# An antibody Fv against an archaeal PqqD family chaperone

The starting design is an antibody Fv, with loops from both its heavy chain (HC) and light chain (LC) resting on a patch of helix and loop on an archaeal PqqD family peptide modification chaperone. Every structure and outcome here reflects how a prediction model sees the interface, and none is a lab measurement.

Target: MLFRTGIYFQRPRALGEEHHGGDRVGVLFMVFRKKKAEPSISPERFAKSVPVVNPILKFEEDSNGLITIVVPLSKSSWLGKVVDTPESKKVKLDEIGSKVWKRFDGKTDISAITEWMKKEFMITQREAEISLSLFIRKLMEKRFIALLVPPPKPGTQEALSEIDRLKRELKELEKAYRKKKIDDETYRTLTDRYNRVIADLQKGEPVAEGSRY

Starting design: VH: DVQLQESGPSLVKPSQTLSLTCSVTGDSITSDSWSWIRKFPGNRLEYMGYVDYDGEIIYNPSLKSRISITRDTSKNQYYLDLNSVTTEDTATYYCANGFDGYWGQGTLVTVSA VL: DIVLTQSPATLSVTPGNSVSLSCRASQSVLSLLHWYQQKSHESPRLLIKYADQLASGIPSRFSGSGSGTDFTLSINSVETEDFGMYFCQQLGFRSFTFGGGTKLEIK

Computed backbone of the complex, before any changes:
């Protein structure tokens, strides 16, 4: 997960948060934990986002092309043995969901997947857009995928709002540091990353609004 | 705040063409999809067709030989023409956006001699 | 053509009890399914969009669930104002269709 590209998993705290990159995951988890309200992604940024499958998942494909998602379950060593707890949870996708799941290659954006769905399923543009967004939302709620979101264009209102959000998060980061909830190295690393993202959002071709930040 | 308003005749004679207009305010008809739906006496609902925001038009196959849906982006209106009507076409006609479930108030069209 | 089969055709209930209404599609419609309430002489009122999203202004006693082919509308603690017709609508595959409806009536 790359901070400067807008990649994030929303609230992946319960599953594998410390297994897959403590610095990157720790930063995002701390920031997202304090608020219930999540920022929305503009339709343009959503269309250019790339779905990424959660790397802890495995999947099986049957002879008909149907996908079963295999979610590893955490076991306590003593409890798992005593109560015969299953090692994994399986979620089966239907025919359409299975075909769409195979398009999540970590390289193809939502707009390209939408265009493929129009041809594959003989549906309209709007139908493909809505259907894919609903499927993606459900998969994100289950932590099965995340979106690799492109940054907003510098100088836009969306970029200004993101800068304001990041500045508020920097203030919360400083409060957590003063309360000794994070160490010196983590604080410096996160502060540097946030300031770099803010600087990147302030540069590039200016738009009439917000050009003097 | 999208609003849809149907307009057209309330009485049409058999064999004539039923023509209705939907006026859309609060959004451009080129940024969403728009449909025609009718409710028969006895409360059966029938989807008639829609126009997508890129101009693609889809008809209910049962009506395809008699139906035409068109739009005028400069007036922000879209239209229904249903040819060769019979008394079986008596219904309340609604315009609606295609996917978000907002409907106009409906207009009752009676087909009678 | 995608057929939506609603069951039961009529459901009699005493106010205060809870009910579930079924809509089954002849093929998968993913989650592209709306639920409507219709009372006599009124426009259909959107209750649930996209299988499980409560529409604006709709009381929380209404809920939707399901995906693919099997969908359910649930009404917790039915009120006297809830009696009327209920329709499902599928929104996909270039062929938008409605179910035949379920009449909810006082027992």
């Amino acid at each position: 997960m790359l901070f400067r590209t807008g990649i994030y998993f929303q609230r992946p705290r319960a599953l594998g948060e410390e297994h897959h990159g403590g610095d990157r995951v720790g930063v995002l988890f701390m920031v997202f934990r304090k608020k219930k309200a999540e920022p929305s992604i503009s339709p343009e940024r959503f269309a250019k986002s790339v779905p990424v499958v959660n790397p802890i998942l495995k999947f099986e494909e049957d002879s008909n092309g149907l996908i079963t998602i295999v979610v590893p379950l955490s076991k306590s060593s003593w409890l798992g043995k005593v109560v015969d707890t299953p090692e994994s949870k399986k979620v089966k996708l239907d025919e359409i969901g299975s075909k769409v799941w195979k398009r999540f290659d970590g390289k193809t954006d939502i707009s390209a997947i939408t265009e493929w769905m129009k041809k594959e399923f003989m549906i309209t543009q709007r139908e493909a857009e809505i259907s894919l967004s609903l499927f993606i939302r459900k998969l994100m709620e289950k932590r099965f995928i995340a979106l690799l979101v492109p940054p907003p264009k510098p100088g836009t209102q969306e970029a200004l709002s993101e800068i304001d959000r990041l500045k508020r998060e920097l203030k919360e980061l400083e409060k957590a540091y003063r309360k000794k909830k994070i160490d010196d190295e983590t604080y410096r690393t996160l502060t540097d990353r946030y300031n770099r993202v803010i600087a990147d959002l302030q540069k590039g071709e200016p738009v009439a609004e917000g050009s003097r930040y | 705040d999208v609003q849809l308003q149907e307009s057209g005749p309330s009485l049409v004679k058999p064999s004539q063409t039923l023509s209705l207009t939907c006026s859309v305010t609060g959004d451009s008809i080129t940024s969403d999809s728009w449909s025609w739906i009718r409710k028969f006496p006895g409360n059966r609902l029938e989807y008639m067709g829609y126009v997508d925001y890129d101009g693609e038009i889809i008809y209910n196959p049962s009506l395809k030989s008699r139906i035409s849906i068109t739009r005028d982006t400069s007036k922000n209106q879209y239209y229904l023409d249903l040819n060769s009507v019979t008394t079986e076409d008596t219904a309340t006609y609604y315009c609606a956006n295609g996917f978000d479930g907002y409907w106009g108030q409906g207009t009752l069209v009676t087909v009678s001699a | 053509d995608i057929v939506l089969t609603q069951s039961p055709a009529t459901l009699s209930v005493t106010p205060g009890n809870s009910v579930s209404l079924s809509c089954r599609a002849s093929q998968s419609v993913l989650s592209l399914l709306h639920w409507y309430q219709q009372k006599s002489h009124e426009s259909p009122r959107l209750l649930i969009k996209y299988a499980d999203q409560l529409a604006s202004g709709i009381p929380s006693r209404f809920s939707g669930s399901g995906s693919g082919t099997d969908f359910t509308l649930s009404i917790n603690s039915v009120e006297t104002e809830d009696f009327g017709m209920y329709f499902c609508q599928q929104l996909g595959f270039r062929s938008f269709t409605f179910g035949g409806g379920t009449k909810l009536e006082i027992k």

Numbering runs sequentially along each chain. The HC faces target T124 through I130, with a salt bridge from HC D32 to target R126. The LC covers the target's hydrophobic I96, I123, I130 and L134 and hydrogen bonds to its D94, E127 and K138.

## CDR-L1 and the surrounding loops

What does LC L30Y do in CDR-L1?

Result: Predicted affinity is lower than for the start. The leucine packs against target I96, whereas the tyrosine design has no reliable pose. A larger ring with a polar tip may fit poorly here.

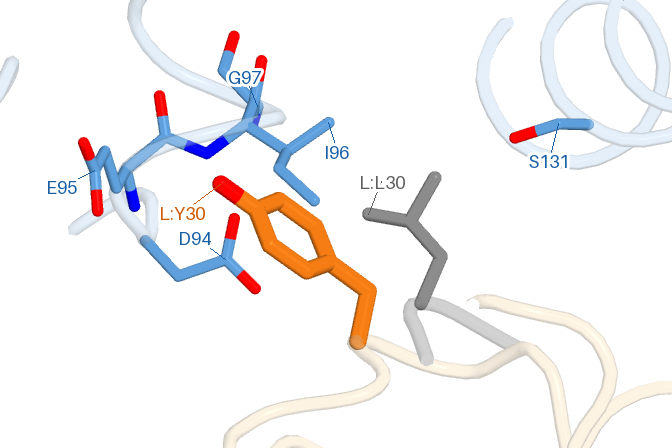
LC L30Y overlaid on the earlier pose near target D94 and I96, with the old side chain gray, the new one orange and target residues blue. In every panel, a dashed line is a polar contact in that particular model; the text follows the consensus of the predictions, so the two can differ.

How does LC L32F+G92Q, spanning CDR-L1 and CDR-L3, compare?

Result: Computed binding goes down. LC L32 lies against target I130 and S131, while LC G92 only grazes target E127. With both enlarged, the model cannot place the Fv confidently, and neither change can be singled out.

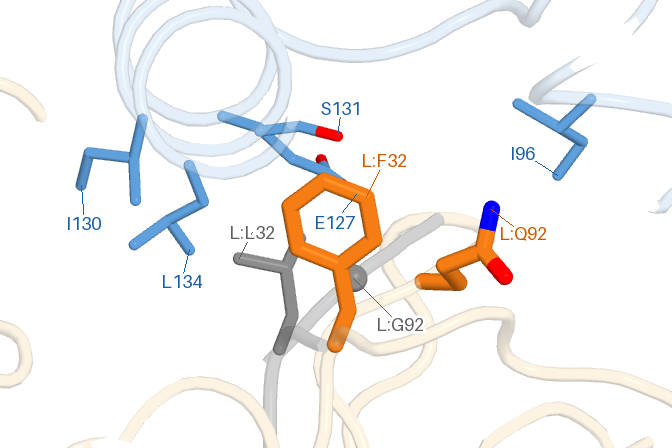
LC L32F+G92Q overlaid on the earlier pose, near target E127, I130 and S131.

What about HC Y53E+LC L32M, in CDR-H2 and CDR-L1?

Result: Predicted affinity is higher, and this becomes the running best. HC Y53 packs on target Q125 and R126 and hydrogen bonds to E129; the glutamate makes no steady contact. LC M32 keeps the leucine's contacts with target I130 and S131. Flexible methionine might fit more comfortably, but the contacts neither explain the gain nor assign it to one change.

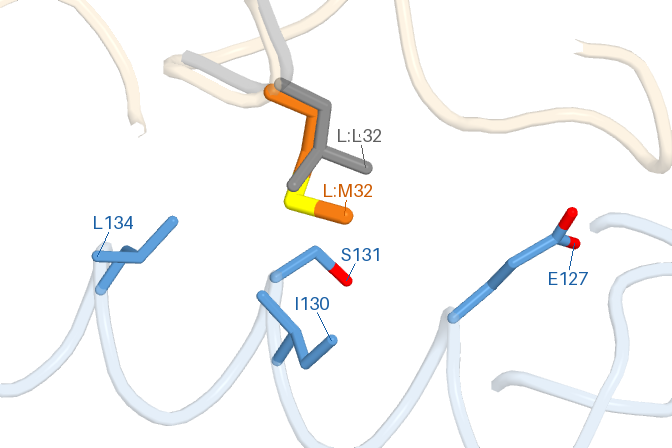
LC L32M beside target I130, S131 and L134.

## Around target R126 and E127

What happens with LC R94Q in CDR-L3?

Result: Computed binding goes down sharply. The arginine packs against target M122 and T124 while its backbone hydrogen bonds to E127. Glutamine has the same backbone, yet no dependable pose emerges, suggesting that arginine's length or charge matters.

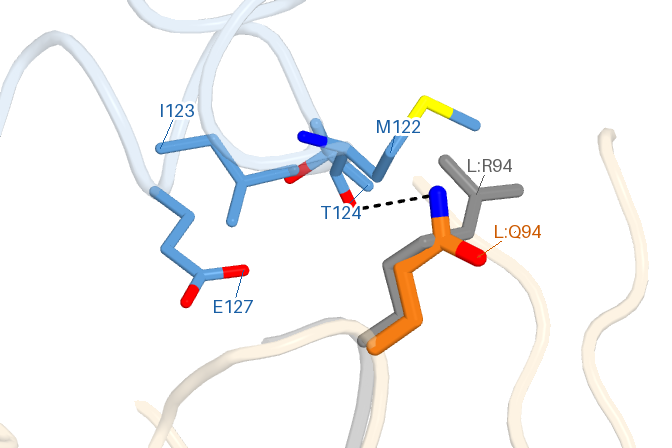
LC R94Q beside target M122, T124 and E127.

How does HC Y50K fare in CDR-H2?

Result: Computed binding goes up, giving a new running best. In the preceding best, the tyrosine hydrogen bonds to target E127. Lysine forms a salt bridge with that same carboxylate, and the pairing of opposite charges probably accounts for the gain.

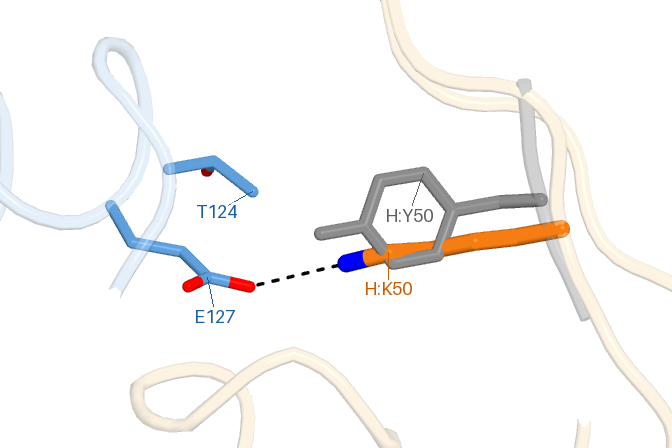
HC Y50K beside target T124 and E127.

What does reversing a CDR-H2 charge with HC E53R do?

Result: Predicted affinity is about the same, so HC E53 stays. The glutamate only brushes target R126. Arginine packs against it and forms a salt bridge with target E129, but also brings two positive charges close together. Attraction and repulsion may cancel.

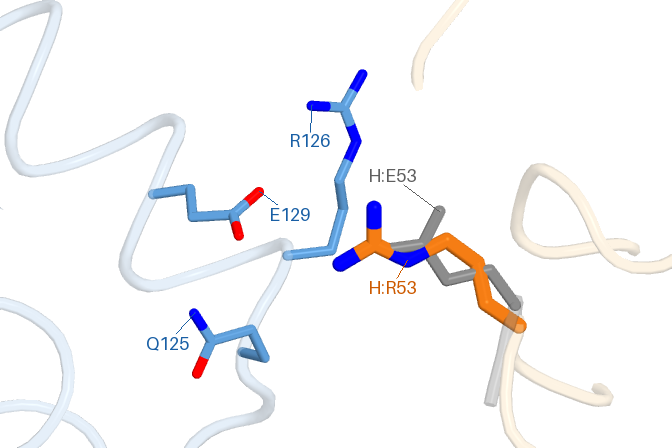
HC E53R beside target Q125, R126 and E129.

And HC F99T, in CDR-H3?

Result: Predicted affinity is much lower. The phenylalanine spans target R126, E127 and I130, where a ring can rest on the nonpolar parts of all three. Small, polar threonine probably cannot cover that surface, and the pose becomes uncertain.

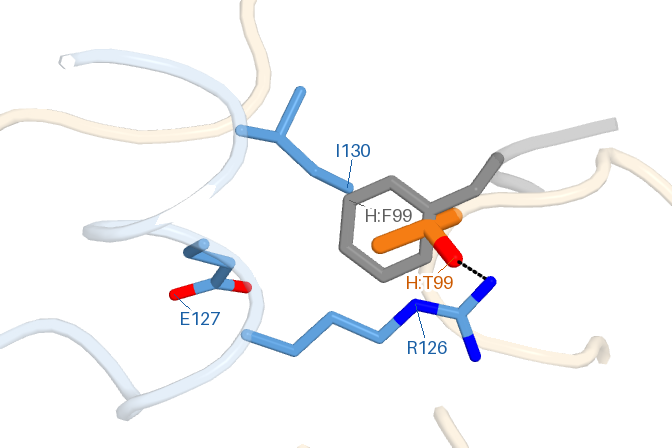
HC F99T beside target R126, E127 and I130.

## The helix face at target I130 and L134

What does LC Y50I do in CDR-L2?

Result: Computed binding goes down a long way. Tyrosine packs on target I130 and L134, which isoleucine hardly reaches. Other contacts shift too: HC K50 and I58 gain packing along the target's M122–T124 loop, while HC F99 loses target E127 and LC S28 and L30 lose target I96. Hydrophobicity alone seems insufficient here.

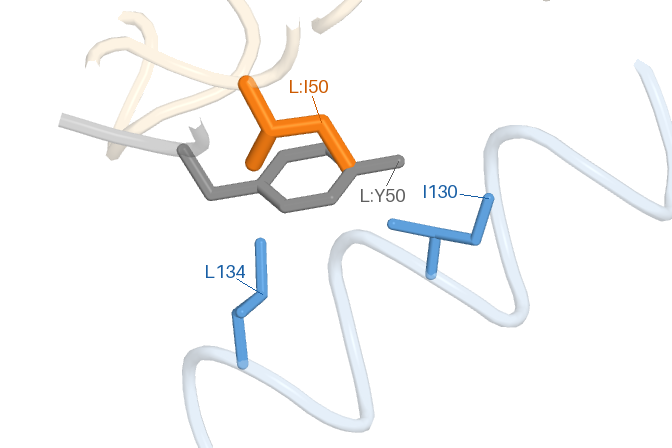
LC Y50I beside target I130 and L134.

How does LC Y50S compare?

Result: Predicted affinity is far lower than for the running best. Serine retains a hydroxyl but lacks the ring that covers target I130 and L134, and the model finds no convincing placement.

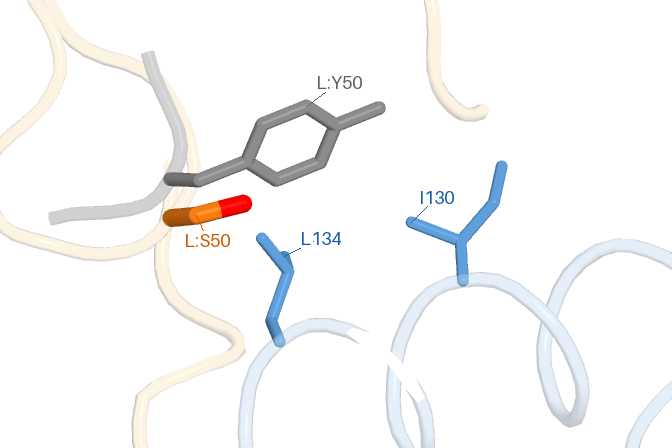
LC Y50S beside target I130 and L134.

Where does LC Y50V land?

Result: Computed binding again goes down steeply, with no trustworthy pose. Valine is nonpolar but shorter even than isoleucine, so it probably leaves target I130 and L134 uncovered.

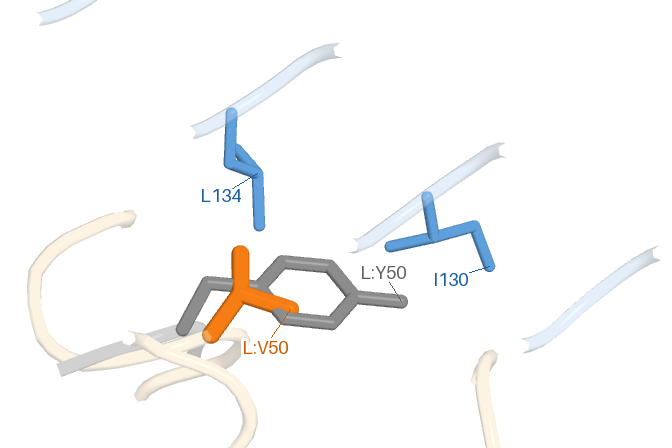
LC Y50V beside target I130 and L134.

What happens with HC D32L+LC Y50K, in CDR-H1 and CDR-L2?

Result: Predicted affinity is much lower. Leucine removes a negative charge that, in the running best, sits only loosely against target R126. Lysine replaces the ring on target I130 and L134 with a slender, charged chain. The pose is unresolved; losing the ring could be enough, but the HC change is never tested alone.

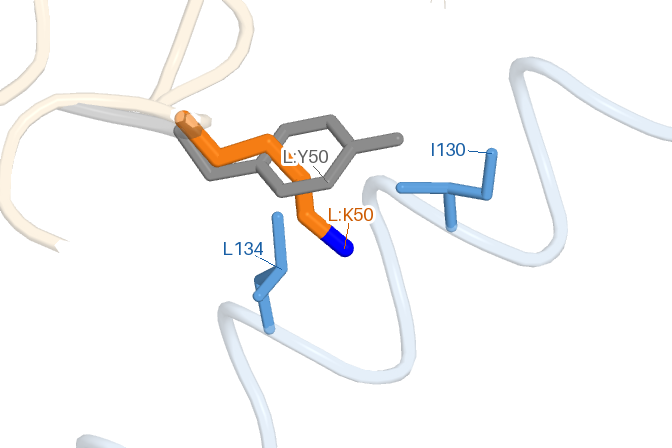
LC Y50K overlaid on the earlier pose, near target I130 and L134.

What about HC F99I+LC M32V, in CDR-H3 and CDR-L1?

Result: Computed binding goes down heavily. Both original residues touch target I130, with HC F99 also covering R126 and E127, and LC M32 reaching S131. The smaller, branched replacements yield no settled pose. They may leave gaps, though their effects cannot be separated.

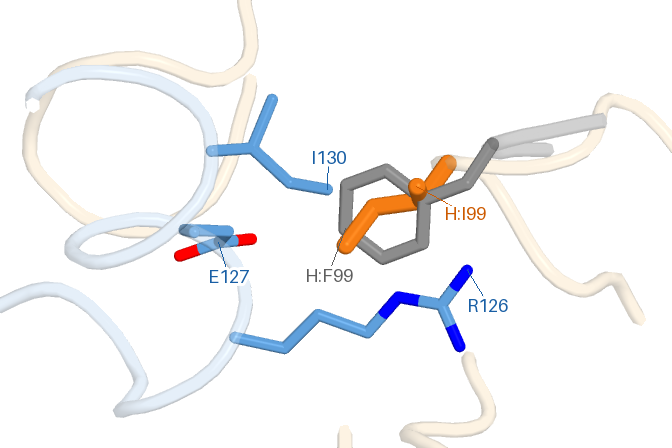
HC F99I beside target R126, E127 and I130.

## CDR-L3 and the CDR-H2 edge

What does LC G92M do in CDR-L3?

Result: Predicted affinity is higher, and this design takes over as the running best. Glycine makes only glancing contact with target I123 and E127. Methionine reaches target I96 and S131, and LC F96 gains packing on target E127. The flexible, nonpolar side chain appears to fill unused space.

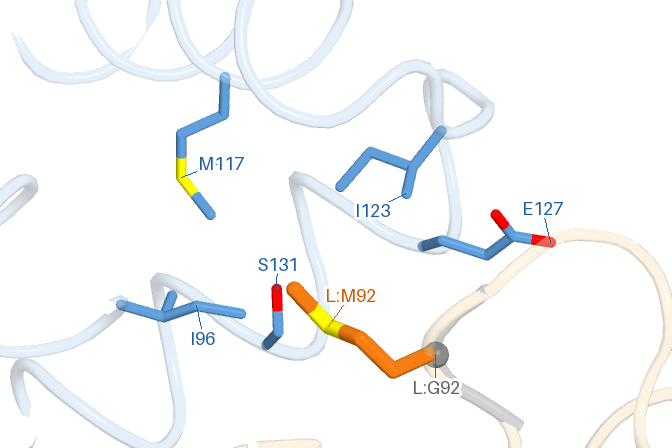
LC G92M among target I96, I123, E127 and S131.

How does HC E53Q fare in CDR-H2?

Result: Computed binding is essentially unchanged, and the glutamate is kept. Both residues pack against target R126. Together with the arginine design, this suggests that the position has little preference for charge.

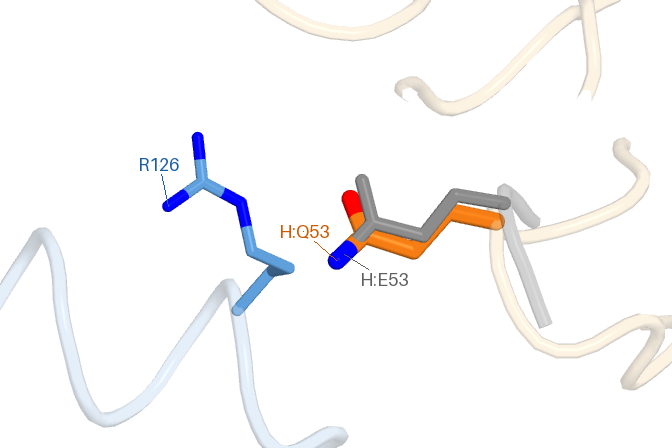
HC E53Q beside target R126.

What follows from LC M32L+M92N, in CDR-L1 and CDR-L3?

Result: Predicted affinity is far lower. Both methionines touch target S131, with LC M32 also on I130 and LC M92 on I96. Their replacement leaves the pose in doubt. Leucine makes the same contacts as LC M32 in the starting design, so polar asparagine near target I96 is the likelier cause, though it is not isolated.

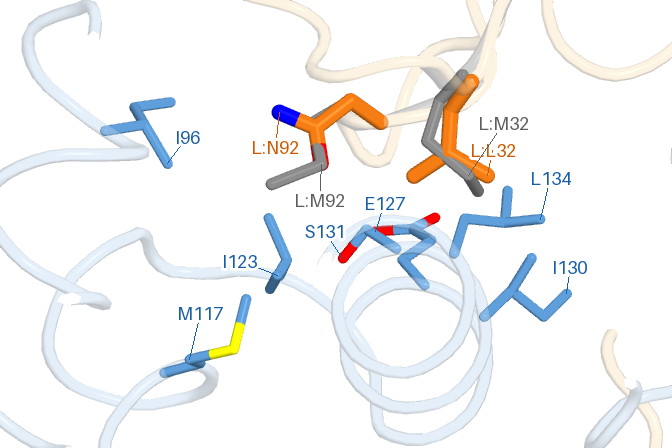
LC M32L+M92N overlaid on the earlier pose, near target I96, I130 and S131.

And LC F93M+F96K, both in CDR-L3?

Result: Computed binding goes down markedly. LC F93 packs on target I96 and I123, and LC F96 on target E127. Lysine could in principle pair with that glutamate, but the model gives no firm pose. Losing either ring, or crowding positive charge near HC K50, might be responsible.

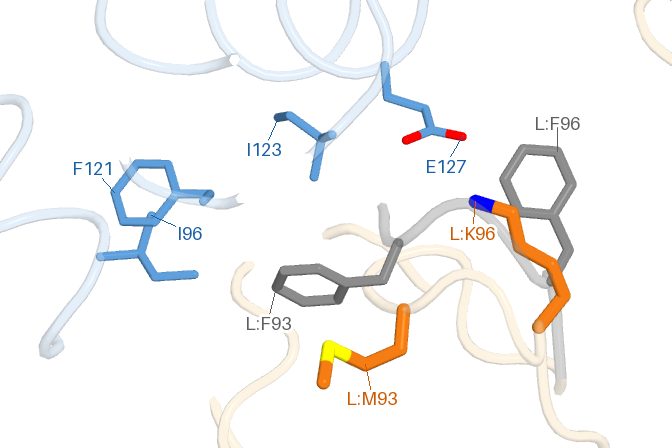
LC F93M+F96K overlaid on the earlier pose, near target I96, I123 and E127.

## The whole interface

The overall best carries HC Y50K+Y53E and LC L32M+G92M. Its predicted affinity is much higher than the start's, and its interface is modelled with confidence.

Final design: VH: DVQLQESGPSLVKPSQTLSLTCSVTGDSITSDSWSWIRKFPGNRLEYMGKVDEDGEIIYNPSLKSRISITRDTSKNQYYLDLNSVTTEDTATYYCANGFDGYWGQGTLVTVSA VL: DIVLTQSPATLSVTPGNSVSLSCRASQSVLSMLHWYQQKSHESPRLLIKYADQLASGIPSRFSGSGSGTDFTLSINSVETEDFGMYFCQQLMFRSFTFGGGTKLEIK

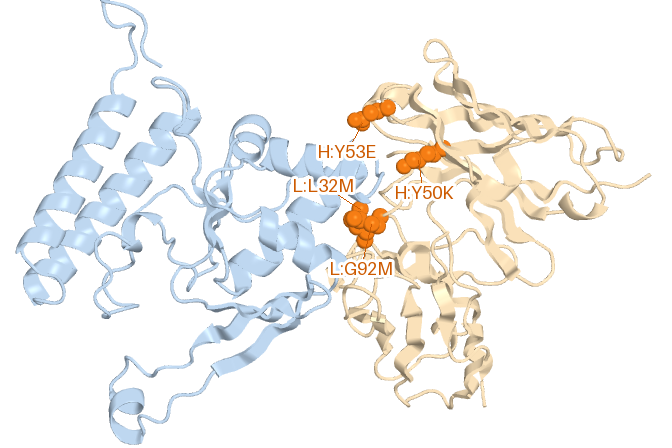
The final complex, with the target pale blue, the binder pale orange and side chains that differ from the start as orange spheres.

The predictions favor broad aromatic cover on the target helix: HC F99 across R126, E127 and I130, and LC Y50 across I130 and L134. Around target I96, I123 and S131 they favor nonpolar packing, supplied by LC L30, M32, M92 and F93.

Target E127 is best served by a positive partner at HC K50, alongside packing from LC F96 and a backbone hydrogen bond from LC R94, whose arginine is worth keeping. Salt bridges from HC D32 to target R126 and LC D52 to target K138 complete the modelled site, though their individual value is untested. HC 53 accepts glutamate, glutamine or arginine about equally.

The predictions argue against smaller, nonaromatic residues at HC 99 or LC 50, tyrosine at LC 30 and glutamine at LC 94. More tentatively, since the evidence comes from paired changes, they also disfavor polar amides at LC 92 and replacing both CDR-L3 phenylalanines.